# Mutating a nanobody against a Streptomyces hydrolase

The target was an alpha/beta fold hydrolase from Streptomyces.

Target sequence, possibly a single domain of the protein: MAESVAHYDWGGDGPPLVLLHGLAGYAGEWEAVAVRLRARGHRVVAMDLRGHGDSERKPGDTGASAHARDVAGLLDRLGLGPAVLVGQSLGGRVALRTAHEHPRLVRALALVEADARPASDVRPT

Starting nanobody, numbered sequentially rather than by an antibody scheme: QVKLEESGGGSVQTGGSLRLTCAASGRIDSSYVMGWFRQAPGKEREFVSGIILSDGHSGYADSVKGRFTISRDNAKNTVDLQMNSLKPEDTAIYYCAAFKGGYITTRASRWDYWGQGTQVTVSS

Predicted structure:
Amino acid sequence: MAESVAHYDWGGDGPPLVLLHGLAGYAGEWEAVAVRLRARGHRVVAMDLRGHGDSERKPGDTGASAHARDVAGLLDRLGLGPAVLVGQSLGGRVALRTAHEHPRLVRALALVEADARPASDVRPT
Amino acid sequence: QVKLEESGGGSVQTGGSLRLTCAASGRIDSSYVMGWFRQAPGKEREFVSGIILSDGHSGYADSVKGRFTISRDNAKNTVDLQMNSLKPEDTAIYYCAAFKGGYITTRASRWDYWGQGTQVTVSS
């Protein structure tokens, strides 16, 4: 069975970070940020949200709960958690819903307002 | 230029094992990622496994996790894929691939260098 969510995996042995892009974006937009976070020792992954990038482009459900299940599913498949979710715009709403619906999988949230390049402020929950 | 050469393909019965090796030559070093994709007849090329050469971090497609193991030997510039508990749906041409980068991605278009492929056939 093919993976339901495409992702970029920078590796790392430290606390996991999942990077979530905004509307009309994709996971590769995080590359410069991911390199810096990886250099600081974090475990870094970015995913293409459903309907974007190399993930399913015509999903039947684009609701916040479906996005949250995708994040949880990725963490489970990679054996990661609890993680910090870093979200920009749409990705921020996905991070918030994931923290609400899957609280044991989320260590903290970082909600960013600026372009994924460069990184912006981090705000723990 | 980077050249990739696969070996170890063949035919086995369901439940069997094979070990694929990819030998890399040319301008390749630890700043690269190496990995494996496969393509079954009538299907698109799909990600199987990858390994970041600098630190050995590895990743797997869900369909092979727990059955396949990727490993590297930076001194020989080789990457092996140990394939256990093989199933008929693993039948495909397996391609070694590489690109200069510090991450694993399932996006085939990111991978710059490709081998010619080696056939793996798993019979019932």

Nothing here was measured: the structures were predicted, and each effect on binding reflects a model's assessment of the interface.

1. The first candidate changed the nanobody's H to Y at position 57, in the CDR2 loop, and G to N at position 102, in CDR3. H57 had hydrogen-bonded to target D9 and rested against D9 and G11 on a target strand, while G102 had only grazed target W10. The pair was predicted to impair binding, so the starting design remained the parent sequence. The model could not place the mutant reliably, leaving no way to divide the blame.

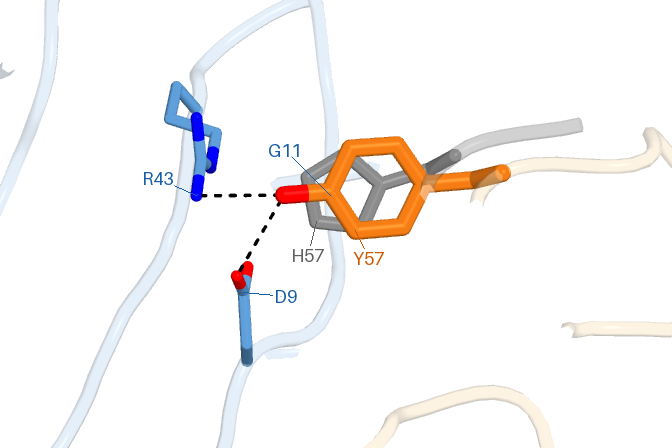
H to Y at position 57, with the old side chain in gray, the new one in orange, and target D9, G11 and R43 in blue. Throughout, dashed lines are the polar contacts of just the one model drawn; the text follows the consensus of the predictions, so the two can differ.

2. Next came D to Y at position 55, in CDR2, together with G to N at position 102. D55 had formed a salt bridge with R38 on a target helix, and G102 had lightly touched target W10. The combination was predicted to be neutral and was not kept. Y55 lay against R38, while N102 packed against W10 and hydrogen-bonded to it. These contacts may have offset the lost salt bridge, since an aromatic ring can sit favorably against arginine.

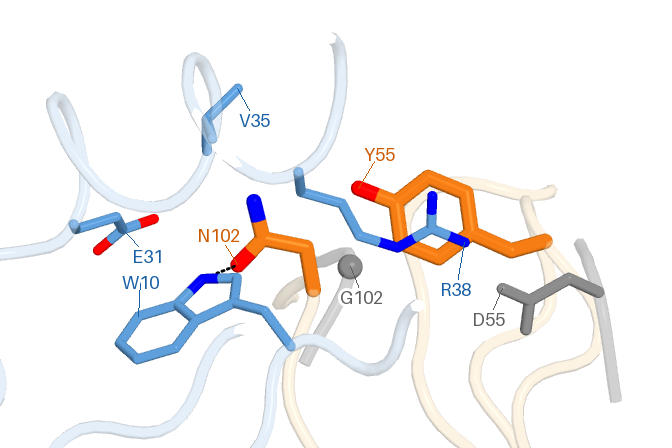
G to N at position 102 and D to Y at position 55, with target W10, E31, V35 and R38.

3. Two CDR3 mutations followed, G to N at position 102 and A to E at position 108. G102 had brushed target W10, and A108 had made no lasting contact with the target. This candidate was predicted to bind worse and was dropped. Its position on the target was too uncertain for contacts to explain the loss.

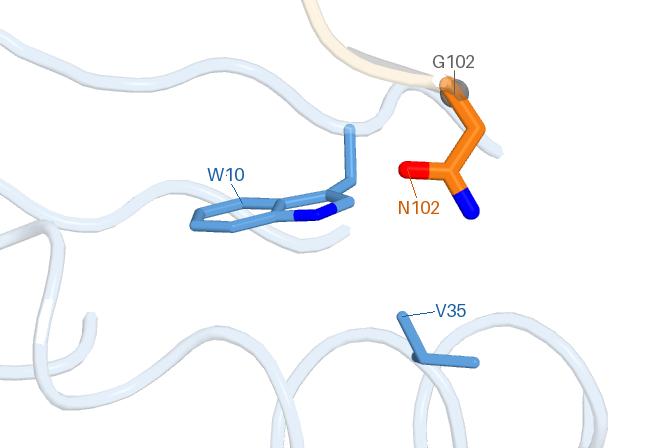
G to N at position 102, with target W10 and V35.

4. H to Y at position 57 was paired with R to D at position 107, in CDR3. H57 had contacted target D9 and G11. R107 had hydrogen-bonded to target Y8 and lain against D54 in a target loop, forming a salt bridge with it. The mutations were predicted to be deleterious and were discarded. No dependable binding arrangement emerged. Putting an acid near D54 plausibly replaced attraction with repulsion, although that change was not tested alone.

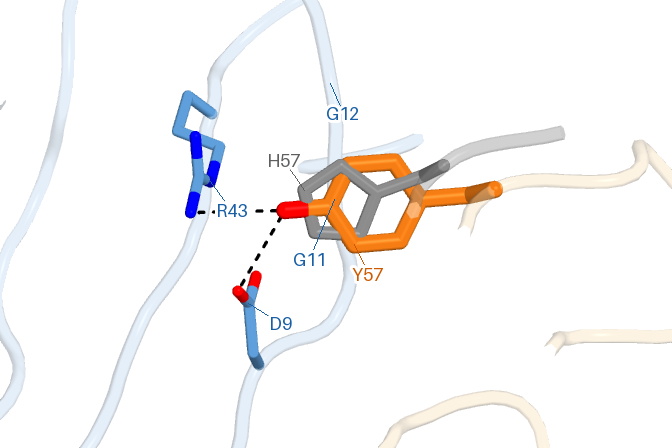
H to Y at position 57, with target D9, G11, G12 and R43.

5. This candidate carried I to K at position 52, in CDR2, and R to E at position 107. I52 had just reached target D9 and W10, while R107 had engaged target Y8 and D54. Worse binding was predicted, and the parent sequence stood. The modelled complex was unreliable. Glutamate may have been repelled by D54, but the new lysine could also have contributed.

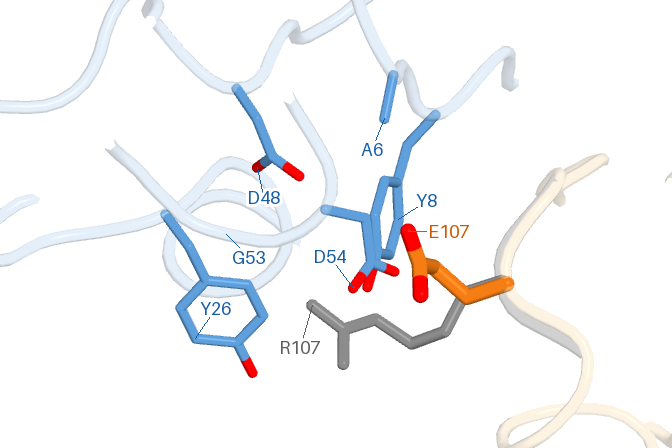
R to E at position 107, overlaid on the parent's pose, with target A6, Y8, Y26, D48, G53 and D54.

6. G to N at position 102 was then made alone, replacing the glycine that skimmed target W10. It was predicted to impair binding and was not retained. There was no trustworthy placement to show why. The neutral result of candidate 2 therefore seemed to depend on the accompanying tyrosine at position 55.

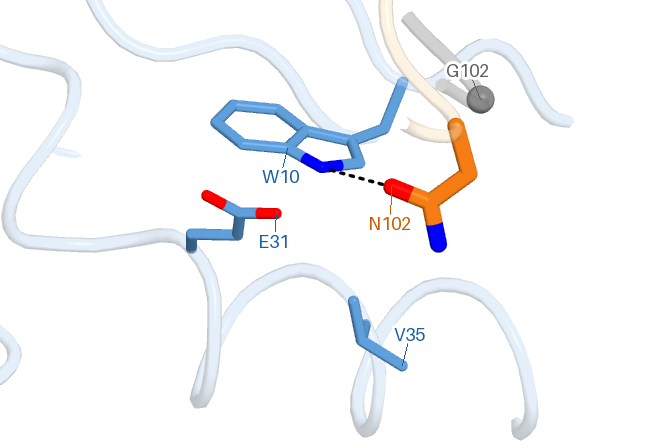
G to N at position 102, with target W10, E31 and V35.

7. The next mutations were D to A at position 55 and R to P at position 107. The original residues had formed salt bridges with target R38 and D54, respectively, and R107 had also hydrogen-bonded to target Y8. The candidate was predicted to bind worse, leaving the parent sequence unchanged. The model found no convincing fit. Neither replacement can form a salt bridge, and proline may also have distorted CDR3 by restricting its backbone.

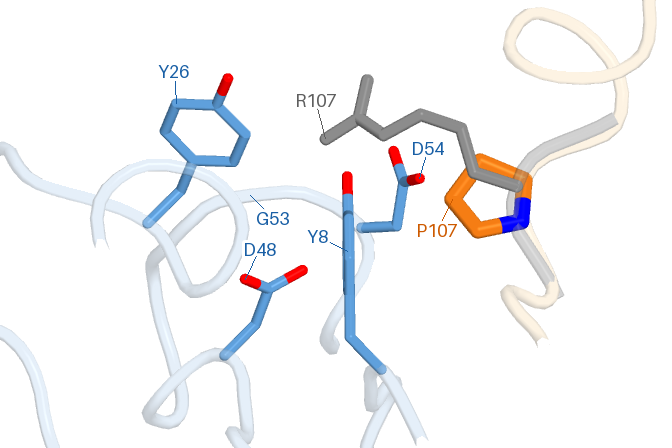
R to P at position 107, overlaid on the parent's pose, with target Y8, Y26, D48, G53 and D54.

8. T to W at position 105, in CDR3, came with R to N at position 107. T105 had rested against target Y8, and R107 had contacted both Y8 and target D54. Together they were predicted to be deleterious, and neither was kept. New contacts could not be established. Tryptophan may have been too bulky beside Y8, or the short, uncharged asparagine may have been a poor partner for D54.

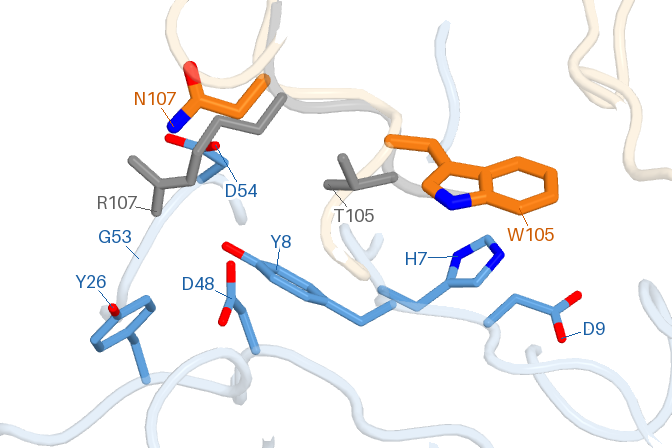
R to N at position 107 and T to W at position 105, overlaid on the parent's pose, with target residues including H7, Y8, D9 and D54.

9. H to Y at position 57 was tested by itself, at the histidine that hydrogen-bonded to target D9 and lay against D9 and G11. The prediction was for worse binding, so the parent sequence kept its histidine. The mutant could not be positioned with confidence, and the cause remained unclear. In this background, the mutation was unfavorable even without the partners it had in candidates 1 and 4.

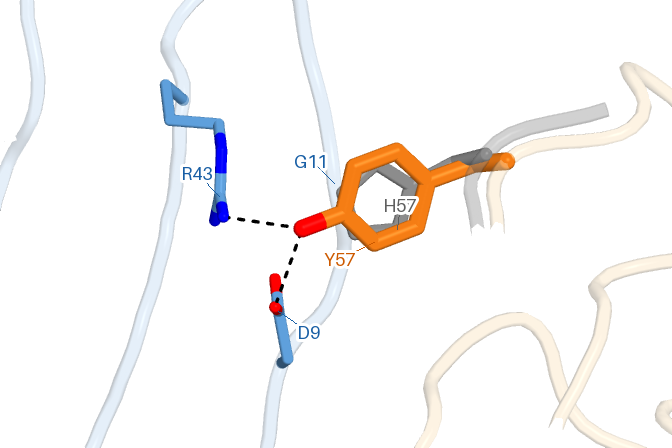
H to Y at position 57, with target D9, G11 and R43.

10. Neighboring CDR3 residues were changed together, I to P at position 104 and T to P at position 105. The backbone of I104 had hydrogen-bonded to the backbone of target D9, and T105 had packed against target Y8. The pair was predicted to impair binding and was rejected. Although no reliable complex resulted, the chemistry suggested a reason. Proline lacks a backbone amide hydrogen and has few available conformations, so consecutive prolines could have disrupted pairing with the target strand.

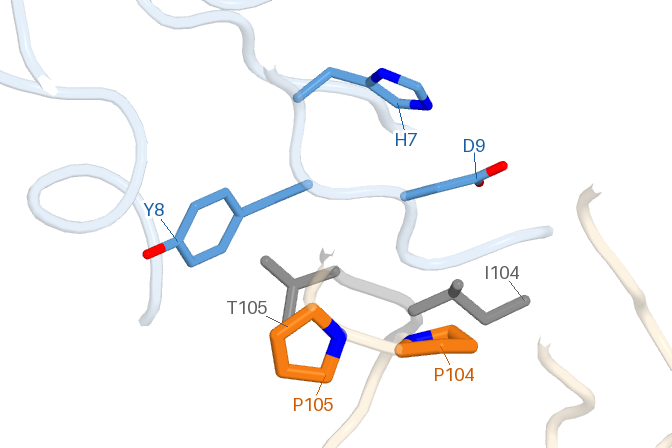
I to P at position 104 and T to P at position 105, overlaid on the parent's pose, with target H7, Y8 and D9.

11. Another single mutation, H to G at position 57, replaced the residue lying across target D9 and G11. It was predicted to be deleterious, and the starting design remained the parent sequence. The model gave no firm placement. Glycine has no side chain to reproduce histidine's packing or its hydrogen bond to D9, and it may also have loosened CDR2.

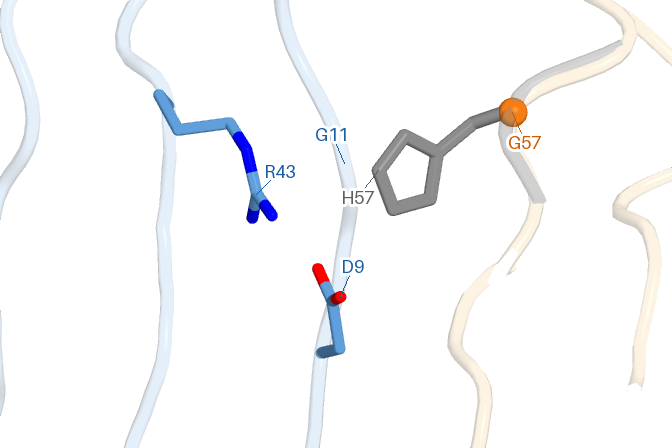
H to G at position 57, overlaid on the parent's pose, with target D9, G11 and R43.

12. G to K at position 102 was combined with T to E at position 106, both in CDR3. The old residues had made only glancing contacts, G102 with target W10 and T106 with target A6 and H7. This candidate was predicted to bind better and became the parent sequence. K102 still only grazed W10, but E106 formed a salt bridge with R77 on a target helix. That charge pair offered the most visible explanation, though neither mutation was tested separately.

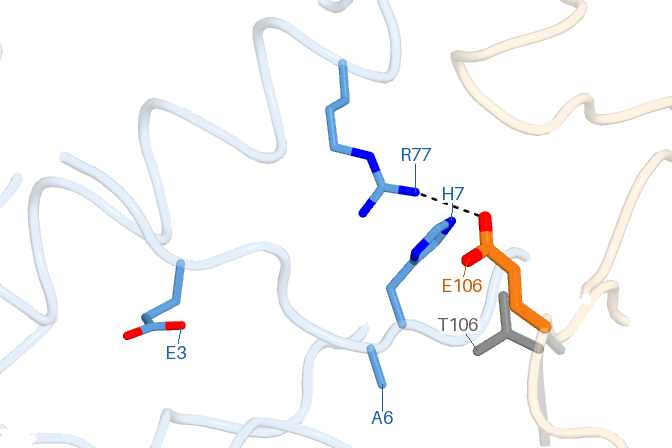
T to E at position 106, with target E3, A6, H7 and R77.

13. The new parent sequence received D to W at position 55 and I to H at position 104. D55 had paired with target R38, and I104 had made the backbone hydrogen bond to target D9. The candidate was predicted to bind far worse and was dropped. It had no dependable contacts to inspect. Tryptophan may have fitted poorly beside R38, or histidine may have shifted the backbone away from D9, since even a backbone contact depends on the side chain fitting its surroundings.

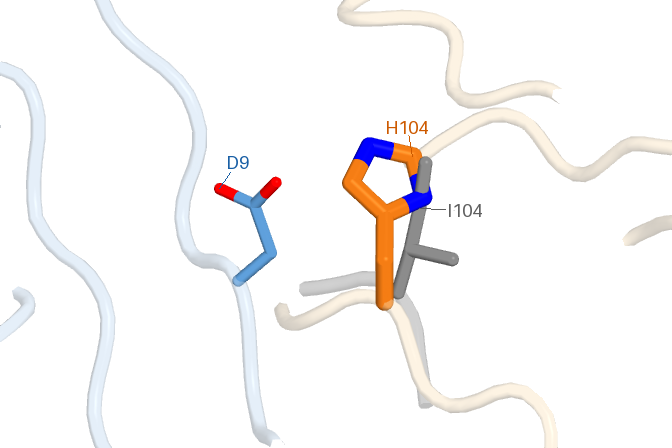
I to H at position 104, with target D9.

14. Y to L at position 103 and R to V at position 107 came next, both in CDR3. Y103 had packed against target Y8 and W10, while R107 had its hydrogen bond to Y8 and salt bridge to target D54. The mutations were predicted to impair binding severely, and both were discarded. The model could not settle the nanobody on the target. The smaller aliphatic side chains probably gave up aromatic packing and charge pairing, though the cost of each was unknown.

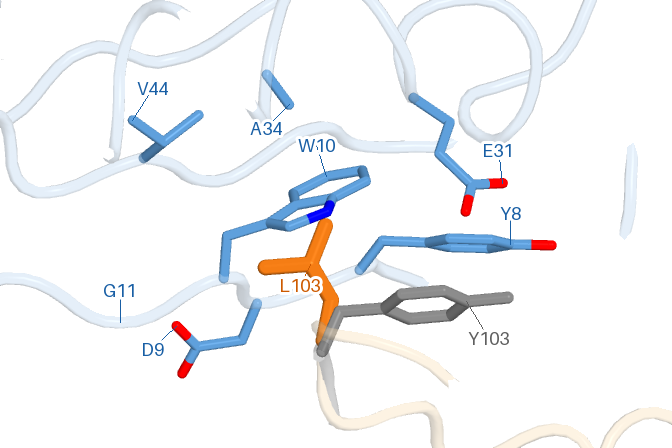
Y to L at position 103, overlaid on the parent's pose, with target residues including Y8, D9, W10 and E31.

15. F to R at position 99 changed a residue near the start of CDR3 that had no persistent contact with the target. It was predicted to be beneficial and joined K102 and E106 in the parent sequence. R99 made no consistent target contact either, but nanobody E106 now packed against target H7. The effect may have been indirect, through the shape of the loop, as contacts at position 99 did not explain it.

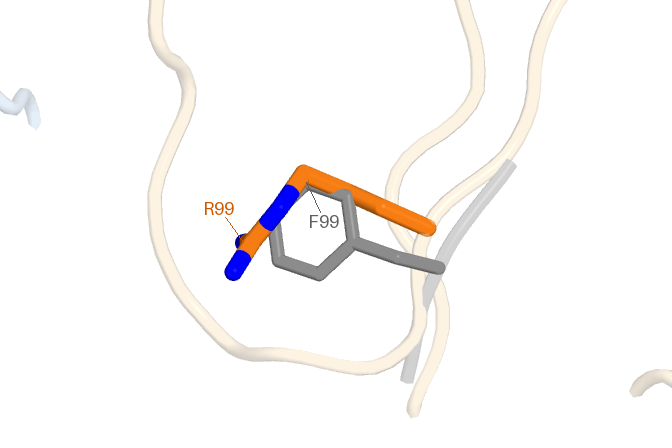
F to R at position 99, with no target residue near enough to be drawn.

16. H to Y at position 57 was combined with S to R at position 109, in CDR3. H57 had still hydrogen-bonded to target D9 and lain against D9 and G11, whereas S109 had no regular partner on the target. The pair was predicted to improve binding, and both mutations entered the parent sequence. Y57 preserved the histidine's contacts and added a hydrogen bond to R43 on a target strand, while R109 formed a salt bridge with target D54. Tyrosine alone had been unfavorable in candidate 9, so either the arginine outweighed its cost or the altered CDR3 allowed it to fit.

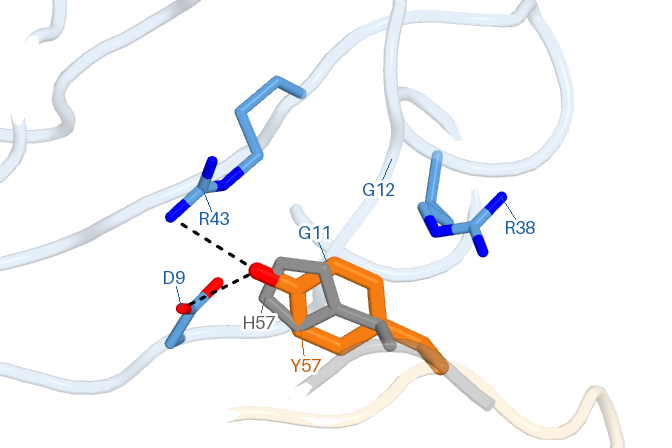
H to Y at position 57, with target D9, G11, G12, R38 and R43.

17. This candidate carried K to N at position 102 and E to S at position 106. K102 had lightly touched target D9, W10 and E31, while E106 had packed against target H7 and formed the salt bridge with target R77. Binding was predicted to be worse, so K102 and E106 stayed. N102 hydrogen-bonded to E31 and rested against target V35, but S106 only brushed target E3. The asparagine's new contacts may have failed to make up for those lost at position 106, or it may have carried a cost of its own, as in candidate 6.

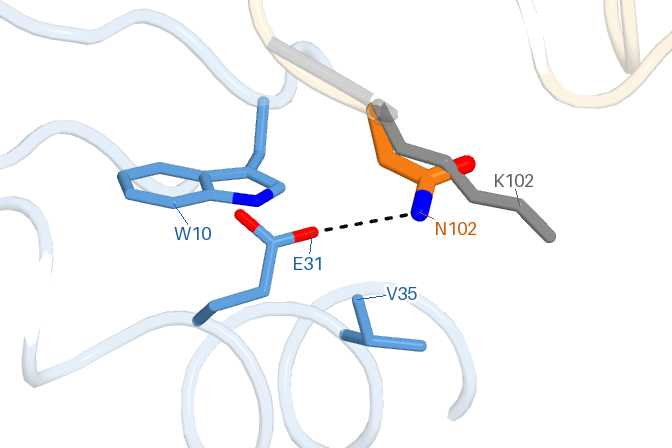
K to N at position 102, with target W10, E31 and V35.

18. D to Y at position 55 was made alone, replacing the aspartate that formed a salt bridge with target R38. The mutation was predicted to be neutral, and the parent sequence was retained. Y55 packed against R38 and hydrogen-bonded to the backbone of target W10, while nanobody R107 gained a hydrogen bond to the backbone of target S4. These contacts appeared to be a roughly even trade for the charge pair.

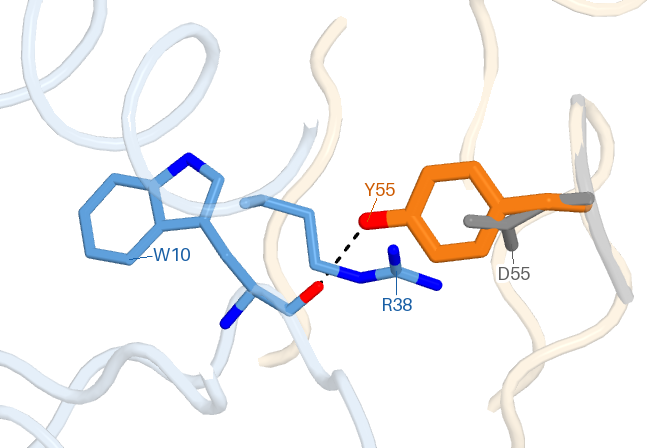
D to Y at position 55, with target W10 and R38.

The best design overall was candidate 16. It carried H to Y at position 57, F to R at position 99, G to K at position 102, T to E at position 106 and S to R at position 109. It was predicted to bind far better than the starting nanobody, although confidence in its modelled interface was only moderate.

Final sequence: QVKLEESGGGSVQTGGSLRLTCAASGRIDSSYVMGWFRQAPGKEREFVSGIILSDGYSGYADSVKGRFTISRDNAKNTVDLQMNSLKPEDTAIYYCAARKGKYITERARRWDYWGQGTQVTVSS

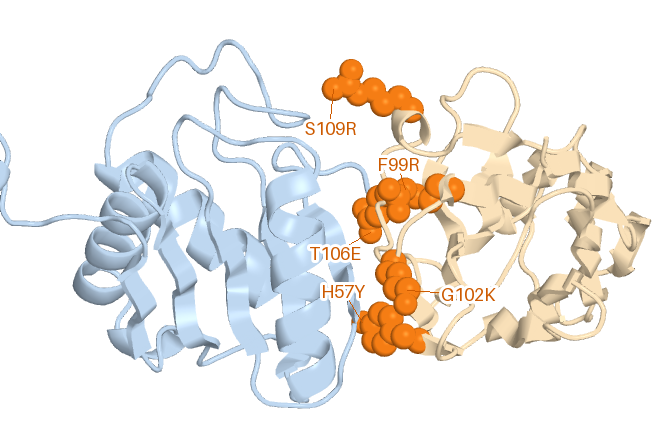
The whole final complex, with the target in pale blue, the nanobody in pale orange and the side chains that differ from the start as orange spheres.

Against this target, the predictions favored a binder that lay along the strand running from target H7 to G11. Nanobody I104 paired with the backbone of target D9, the aromatic Y103 packed against target Y8 and W10, and the hydrophobic I52 also met W10. Position 57 appeared to suit a ring that could cover target D9 and G11 while making a hydrogen bond. Histidine served in the starting design, and tyrosine was carried forward only alongside R109 and the earlier CDR3 changes.

Around that strand, the predictions favored complementary charges. An acid at nanobody position 106 paired with target R77. Target D54 was met by arginines, with R109 and R110 forming salt bridges in the final design and R107 packing against it and target A6. Opposite target R38, position 55 accepted aspartate or tyrosine about equally. Arginine was also favored over phenylalanine at position 99, despite lacking a direct partner.

The predictions argued against glycine at position 57 and against asparagine alone at position 102. They also disfavored every candidate that replaced Y103, I104, T105 or R107, including those with prolines in this stretch or an acid at position 107. Those mutations always came in pairs, so the evidence supported preserving that part of CDR3 more firmly than it supported any one residue within it.